User: How can a small helical protein grip a surface of strands and proline-rich loops, where oily rings sit beside exposed backbone and charged groups? The target is a glutathione-specific gamma-glutamylcyclotransferase from Myxococcia.

Target: MTADAPVWVFGYGSLVWRPAMAYVARRAGRVEGWARRFWQASTDHRGTVEAPGRVLTLVPGDGAVWGMAYAIARDAWPDIEAALEVREQGGYARVTIDIGLAAGEQAGRVVETVAGLLYIATPANPQFIGPEPLEVTADIVRRSHGPSGSNVDYVLELDRALHAFGAADPDVSALAERVRAARSQPTPA

Starting 63-residue binder: DSDEELQRYFERMLEIIRASLRAKGASEEEIRREIRRLRRKFLRYARRTGNLRLAAFVERKLR

Structure prediction before any mutation:
Amino acid sequence: MTADAPVWVFGYGSLVWRPAMAYVARRAGRVEGWARRFWQASTDHRGTVEAPGRVLTLVPGDGAVWGMAYAIARDAWPDIEAALEVREQGGYARVTIDIGLAAGEQAGRVVETVAGLLYIATPANPQFIGPEPLEVTADIVRRSHGPSGSNVDYVLELDRALHAFGAADPDVSALAERVRAARSQPTPA
Amino acid sequence: DSDEELQRYFERMLEIIRASLRAKGASEEEIRREIRRLRRKFLRYARRTGNLRLAAFVERKLR
Repeated sequence: MTADAPVWVFGYGSLVWRPAMAYVARRAGRVEGWARRFWQASTDHRGTVEAPGRVLTLVPGDGAVWGMAYAIARDAWPDIEAALEVREQGGYARVTIDIGLAAGEQAGRVVETVAGLLYIATPANPQFIGPEPLEVTADIVRRSHGPSGSNVDYVLELDRALHAFGAADPDVSALAERVRAARSQPTPA
Repeated sequence: DSDEELQRYFERMLEIIRASLRAKGASEEEIRREIRRLRRKFLRYARRTGNLRLAAFVERKLR
């Protein structure tokens, strides 16, 4: 990246529909060699310490992931970087990746590739859970809620947002289908 | 096989974590300590989940 070029940040989870930072542009983006996985506990947004929820990270894989890429002005980056690092403390890794950008905010033909940043939770993160059977994850999601809302809402909002810009993700949709009918079971207090 | 896939996952994540720590200015000694801590965590995870191949792999890397 040059001193005048923006910093690109790839959003794959809540950043897809709730960016927590100012940006000068956003475009649908594709990253090769990654997959979405609900391998993180959520103890502070979509669950509690006593009843953790499940949220996304990216893991290495053979396919590609569509998400939202945010261009951040270079002069705004130090403050945004600091805020992202506070939120991602304790086992998140910053990875430089190539992002294939679509022309606009809809997934489709890649027209440009930029270097950008990806923040992933790793097994070093204290909230790492790792792989679980889909039904186990669905049961946890059905029961968990936190200050940012229910874990079901997180999954359904993500699935809806991904579909809305042509970036539907089968792993997200599979969980969303399992929990969409889920409000037949009480949410623990 | 899923055990081999999970072993490859942990191997790749160790590489990524190592690179991330270097980019943040960690010394090689700090990186070695963090990688050792992470390998112990992987070992506990592998044993808790019954993943014998991952456990054997991680034990070989703990020195």

Expert: It has to cover the nonpolar patches without leaving polar groups stranded. At the start, binder helix 1 lies against target P60, P131 and residues around P123, while helix 2 meets the loop from P123 to F128. All structures and binding effects here are computed, not measured. Each candidate is compared with the incumbent, the best design so far.

User: Binder R12, in helix 1, rests against target P60. I'm worried R to Y at position 12 might wreck binding. Should I be?

Expert: Yes, binding is predicted to worsen greatly. No reliable pose emerges, so the cause is uncertain, but a rigid ring may fit poorly where a flexible, charged chain lay.

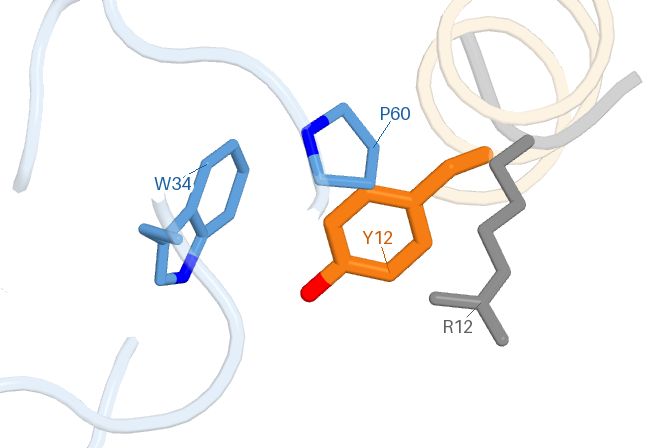
R to Y at position 12 near target W34 and P60, with the old side chain gray, the new one orange and target residues blue. Here and below, any dashes link polar atoms that lie close in one sampled model; some don't hold up in repeat predictions, and the text doesn't count them.

User: Binder S20 grazes target A93 and R94. Does S to P at position 20 make the binder stickier?

Expert: No, far less sticky in the prediction, with no dependable placement. Proline lacks the backbone NH a helix needs and probably distorts helix 1.

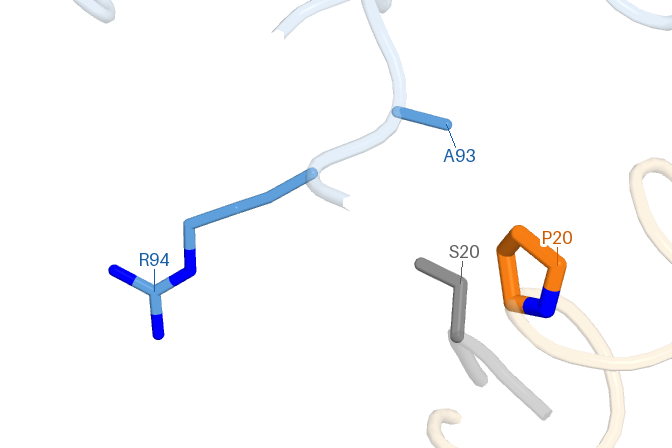
S to P at position 20, with target A93 and R94.

User: Binder L6 leans on target P131. What verdict would you give L to F at position 6?

Expert: Unfavourable; predicted binding goes down. The pose becomes uncertain. Aromatic rings often pair well with proline, but this one may be too bulky.

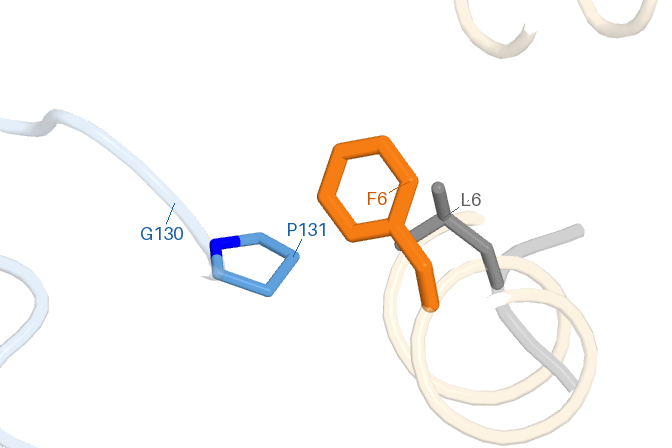
L to F at position 6, with target G130 and P131.

User: Binder A23, late in helix 1, has no lasting target contact. Summarise the consequence of A to R at position 23.

Expert: Greatly enhanced predicted binding, making this the incumbent. R23 lies against target T96 and forms a salt bridge with D98. The pose shifts: binder R12 pairs with target D62, I16 meets P60 and S20 meets V95. Binder Y9, M13 and I17 lose touch with W39, P123 and T122, respectively. Arginine's reach to an acidic partner probably anchors the new arrangement.

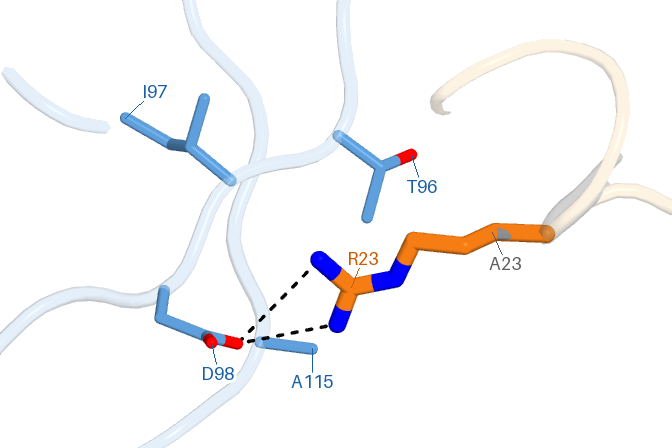
A to R at position 23, with the old binder laid onto the new pose, near target T96, I97, D98 and A115.

User: Binder R44, in helix 2, makes no consistent target contact. Assume R to A at position 44. Is binding predicted to drop?

Expert: No, it's predicted to rise, and the swap is kept. Alanine makes no steady contact either, so contacts don't explain the gain. It may favor the helix or ease crowding among positive charges.

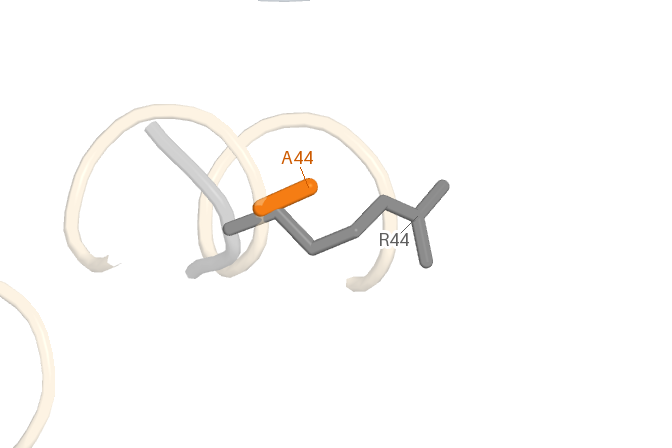
R to A at position 44, with no target residue close enough to draw.

User: Binder I16 sits against target W34 and P60. Would I to G at position 16 strengthen the grip?

Expert: No, the modelled grip weakens sharply, and no trustworthy pose remains. Glycine removes the side chain covering those rings and probably loosens the helix too.

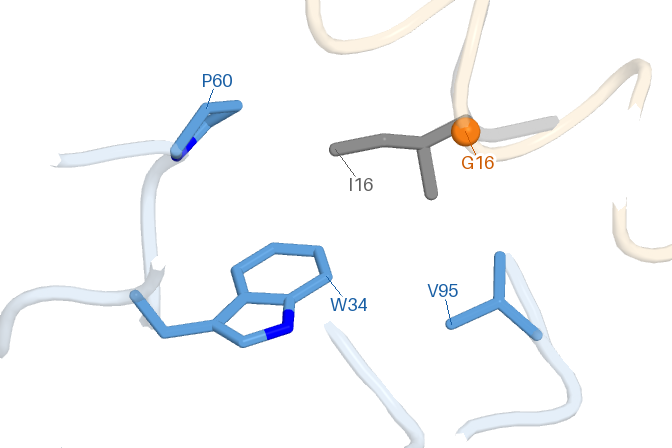
I to G at position 16, with the variant laid onto the earlier design's pose, near target W34, P60 and V95.

User: Binder F42, in helix 2, touches target P123. Should I worry about F to M at position 42?

Expert: Yes, binding is predicted to worsen. Methionine still reaches P123, and binder Y9 regains W39, but binder Y45 loses P123. A flat ring may support this cluster better than a flexible chain.

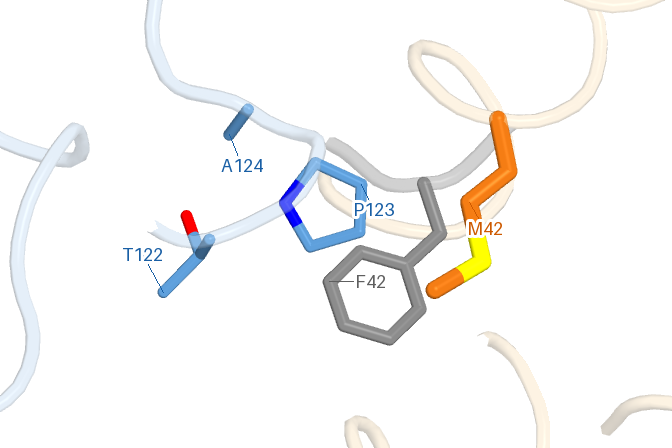
F to M at position 42, with target T122, P123 and A124.

User: Binder Y45 contacts target P123, F128 and I129, and hydrogen-bonds to the I129 backbone. Does Y to F at position 45 make it stickier?

Expert: No, it is predicted to be less sticky. Phenylalanine keeps the same neighbors but loses the hydrogen bond, which suggests the hydroxyl matters.

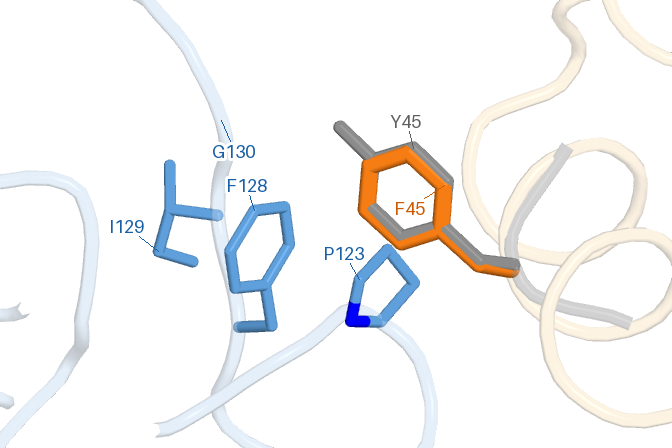
Y to F at position 45, with target P123, F128, I129 and G130.

User: Binder M13 touches target P60, I120 and T122. What is your verdict on M to L at position 13?

Expert: Favourable; predicted binding goes up, and this becomes the incumbent. Leucine keeps only T122, while binder Y9 regains W39. A less flexible, branched side chain may cost less to hold in place.

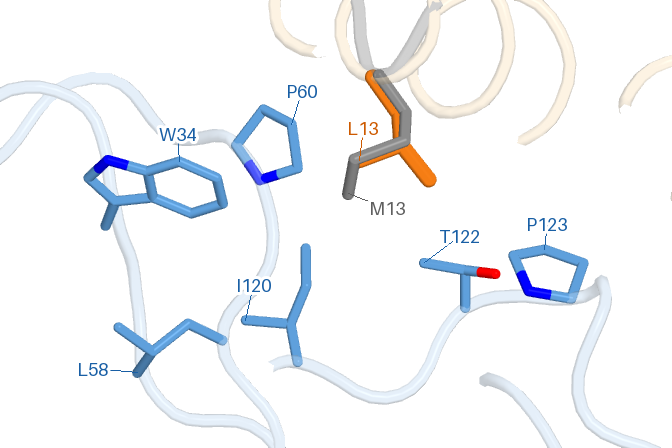
M to L at position 13, with target W34, L58, P60, I120, T122 and P123.

User: Binder K41 now lies against target A124. What is the consequence of K to H at position 41?

Expert: Reduced predicted binding. Histidine touches P123 and A124, and binder E5 reaches W39. However, binder F10 loses P123, F42 loses A124 and R12 lies less closely against G61. The ring may unsettle its neighbors.

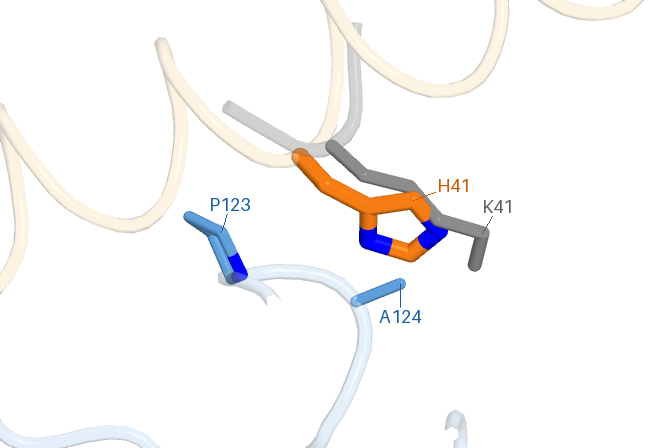
K to H at position 41, with target P123 and A124.

User: Binder I17 only brushes target V95. With I to V at position 17, is binding predicted to drop?

Expert: Yes, steeply. Valine still brushes V95. Binder S2, E5 and I16 gain contacts, while F10 loses P123 and F42 loses A124. These changes hardly explain so large a fall; isoleucine may help hold the binder's helices together.

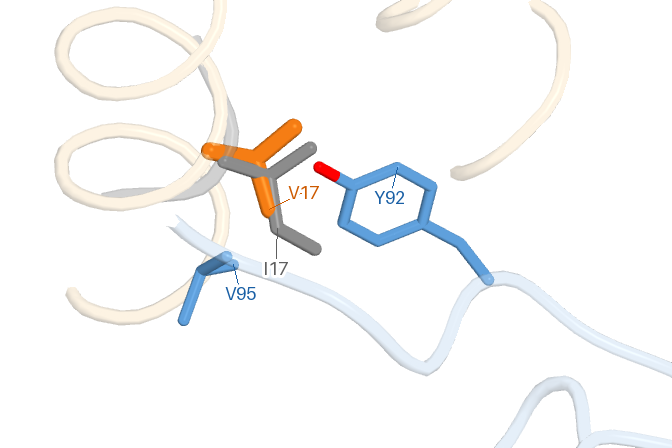
I to V at position 17, with target Y92 and V95.

User: Binder S2, near the N-terminus, has no stable target contact. Would S to M at position 2 strengthen the grip?

Expert: No, predicted binding stays roughly where it was, and the incumbent stands. Methionine reaches target P131, but a contact from a possibly mobile helix end may be worth little.

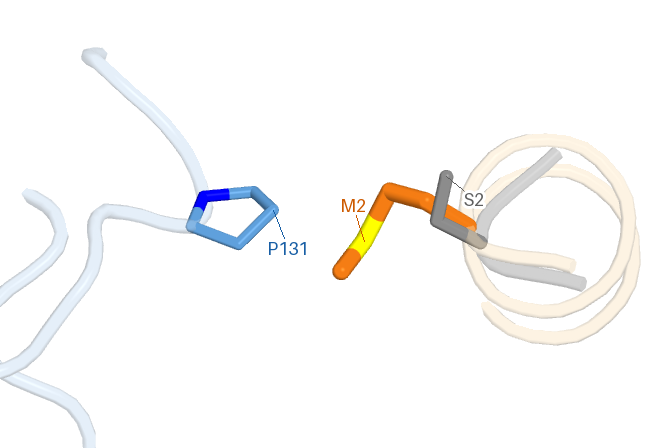
S to M at position 2, with target P131.

User: Back to binder K41, beside target A124. Might K to Y at position 41 harm binding?

Expert: Yes, binding is predicted to worsen. Tyrosine keeps A124, binder E5 forms a salt bridge with target R37, and E5 and L6 reach W39. Yet binder F42 loses A124, Y45 loses P123 and R12 eases off G61. As with histidine, a ring seems to disturb this loop's contacts, though losing lysine's charge could also matter.

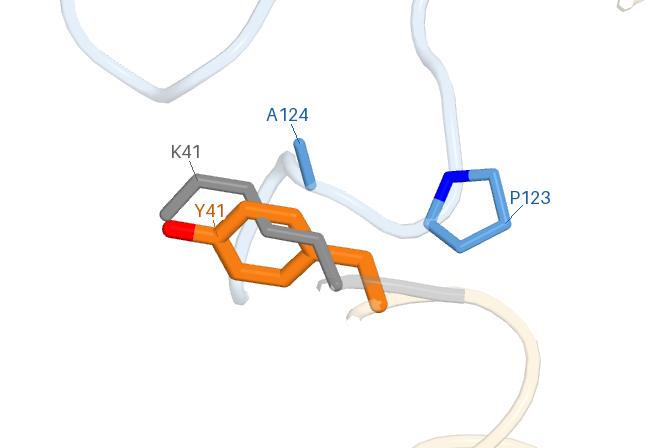
K to Y at position 41, with target P123 and A124.

User: Binder L13 touches target T122. Does L to I at position 13 make it stickier?

Expert: No, about equally sticky in the prediction, so leucine stays. Isoleucine meets W34, P60 and I120 instead, binder F42 gains T122, and Y9 loses W39. Either branched side chain seems to serve.

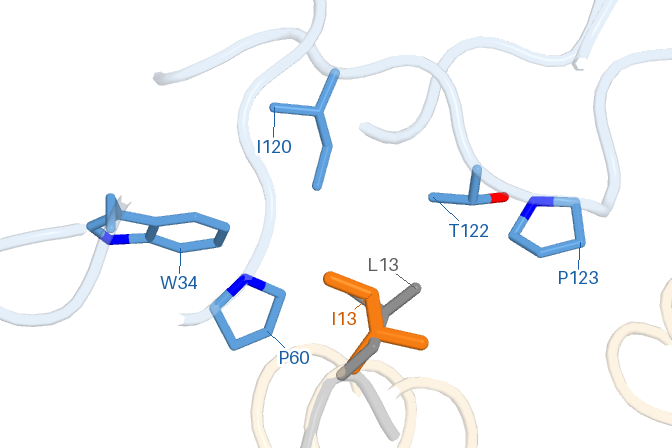
L to I at position 13, with target W34, P60, I120, T122 and P123.

User: Binder L38, in helix 2, now just skims target A124. What verdict would you give L to Q at position 38?

Expert: Strongly unfavourable; predicted binding falls a long way. Glutamine skims T122 and binder E5 gains W39, but F10 loses P123 and F42 loses A124. A polar amide may disrupt the binder's hydrophobic core, which positions those rings.

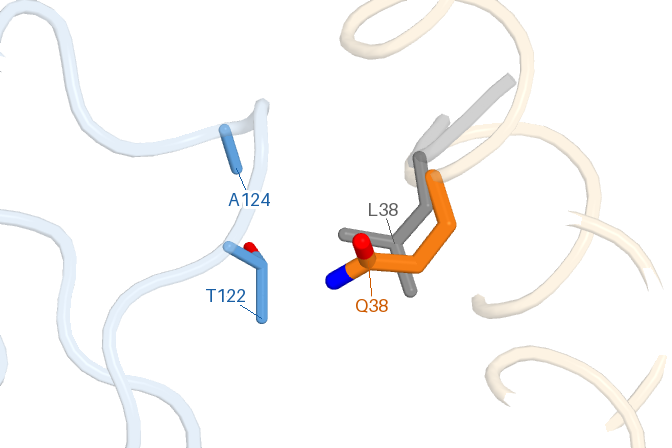
L to Q at position 38, with target T122 and A124.

User: In this incumbent, binder F42 touches both target P123 and A124. Summarise the consequence of F to M at position 42 here.

Expert: Reduced predicted binding again. Methionine keeps only P123, and binder R12 loses its contact and backbone hydrogen bond with G61. Binder E5 pairs with target R37, and E5 and L6 reach W39, apparently without compensating. The ring seems preferable in both backgrounds.

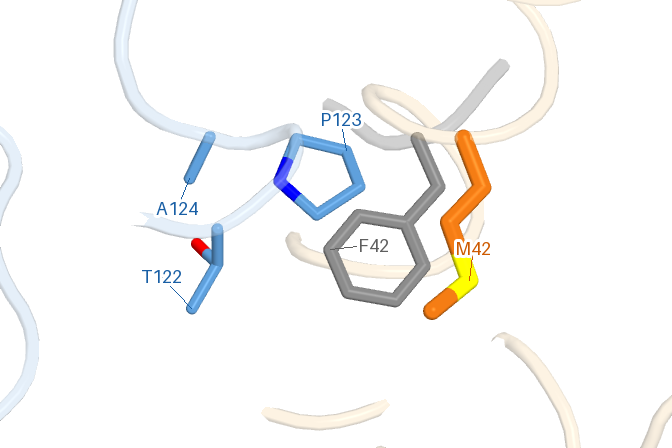
F to M at position 42, with target T122, P123 and A124.

User: Which design comes out best, and what does this target want?

Expert: The best carries A to R at position 23, R to A at position 44 and M to L at position 13. It is predicted to bind far better than the start, with a confidently modelled interface.

Final binder: DSDEELQRYFERLLEIIRASLRRKGASEEEIRREIRRLRRKFLAYARRTGNLRLAAFVERKLR

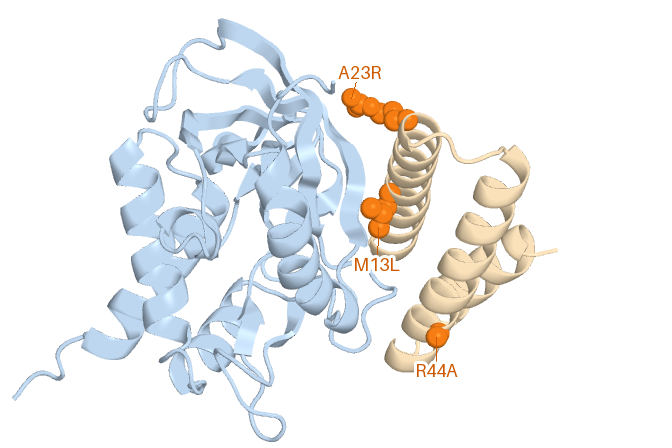
The final complex, with the target pale blue, the binder pale orange and side chains that differ from the start as orange spheres.

On helix 1, the predictions favor arginines at binder positions 12 and 23, facing target D62 and D98. They favor L6 against P131, I16 over W34 and P60, and leucine or isoleucine at 13. Binder Y9 also spans target W39, P60 and F128, though no swap tests it.

On helix 2, they favor phenylalanine at 42 against target P123 and A124, tyrosine at 45 with its hydroxyl on the I129 backbone, lysine at 41, and alanine over arginine at 44. Binder I17 and L38 appear worth keeping despite their slight target contact.

The predictions disfavor proline at 20, glycine at 16, and the rings tried at 6, 12 and 41. Added contacts alone do not ensure better predicted binding, especially when the hold around target P123 and A124 slips.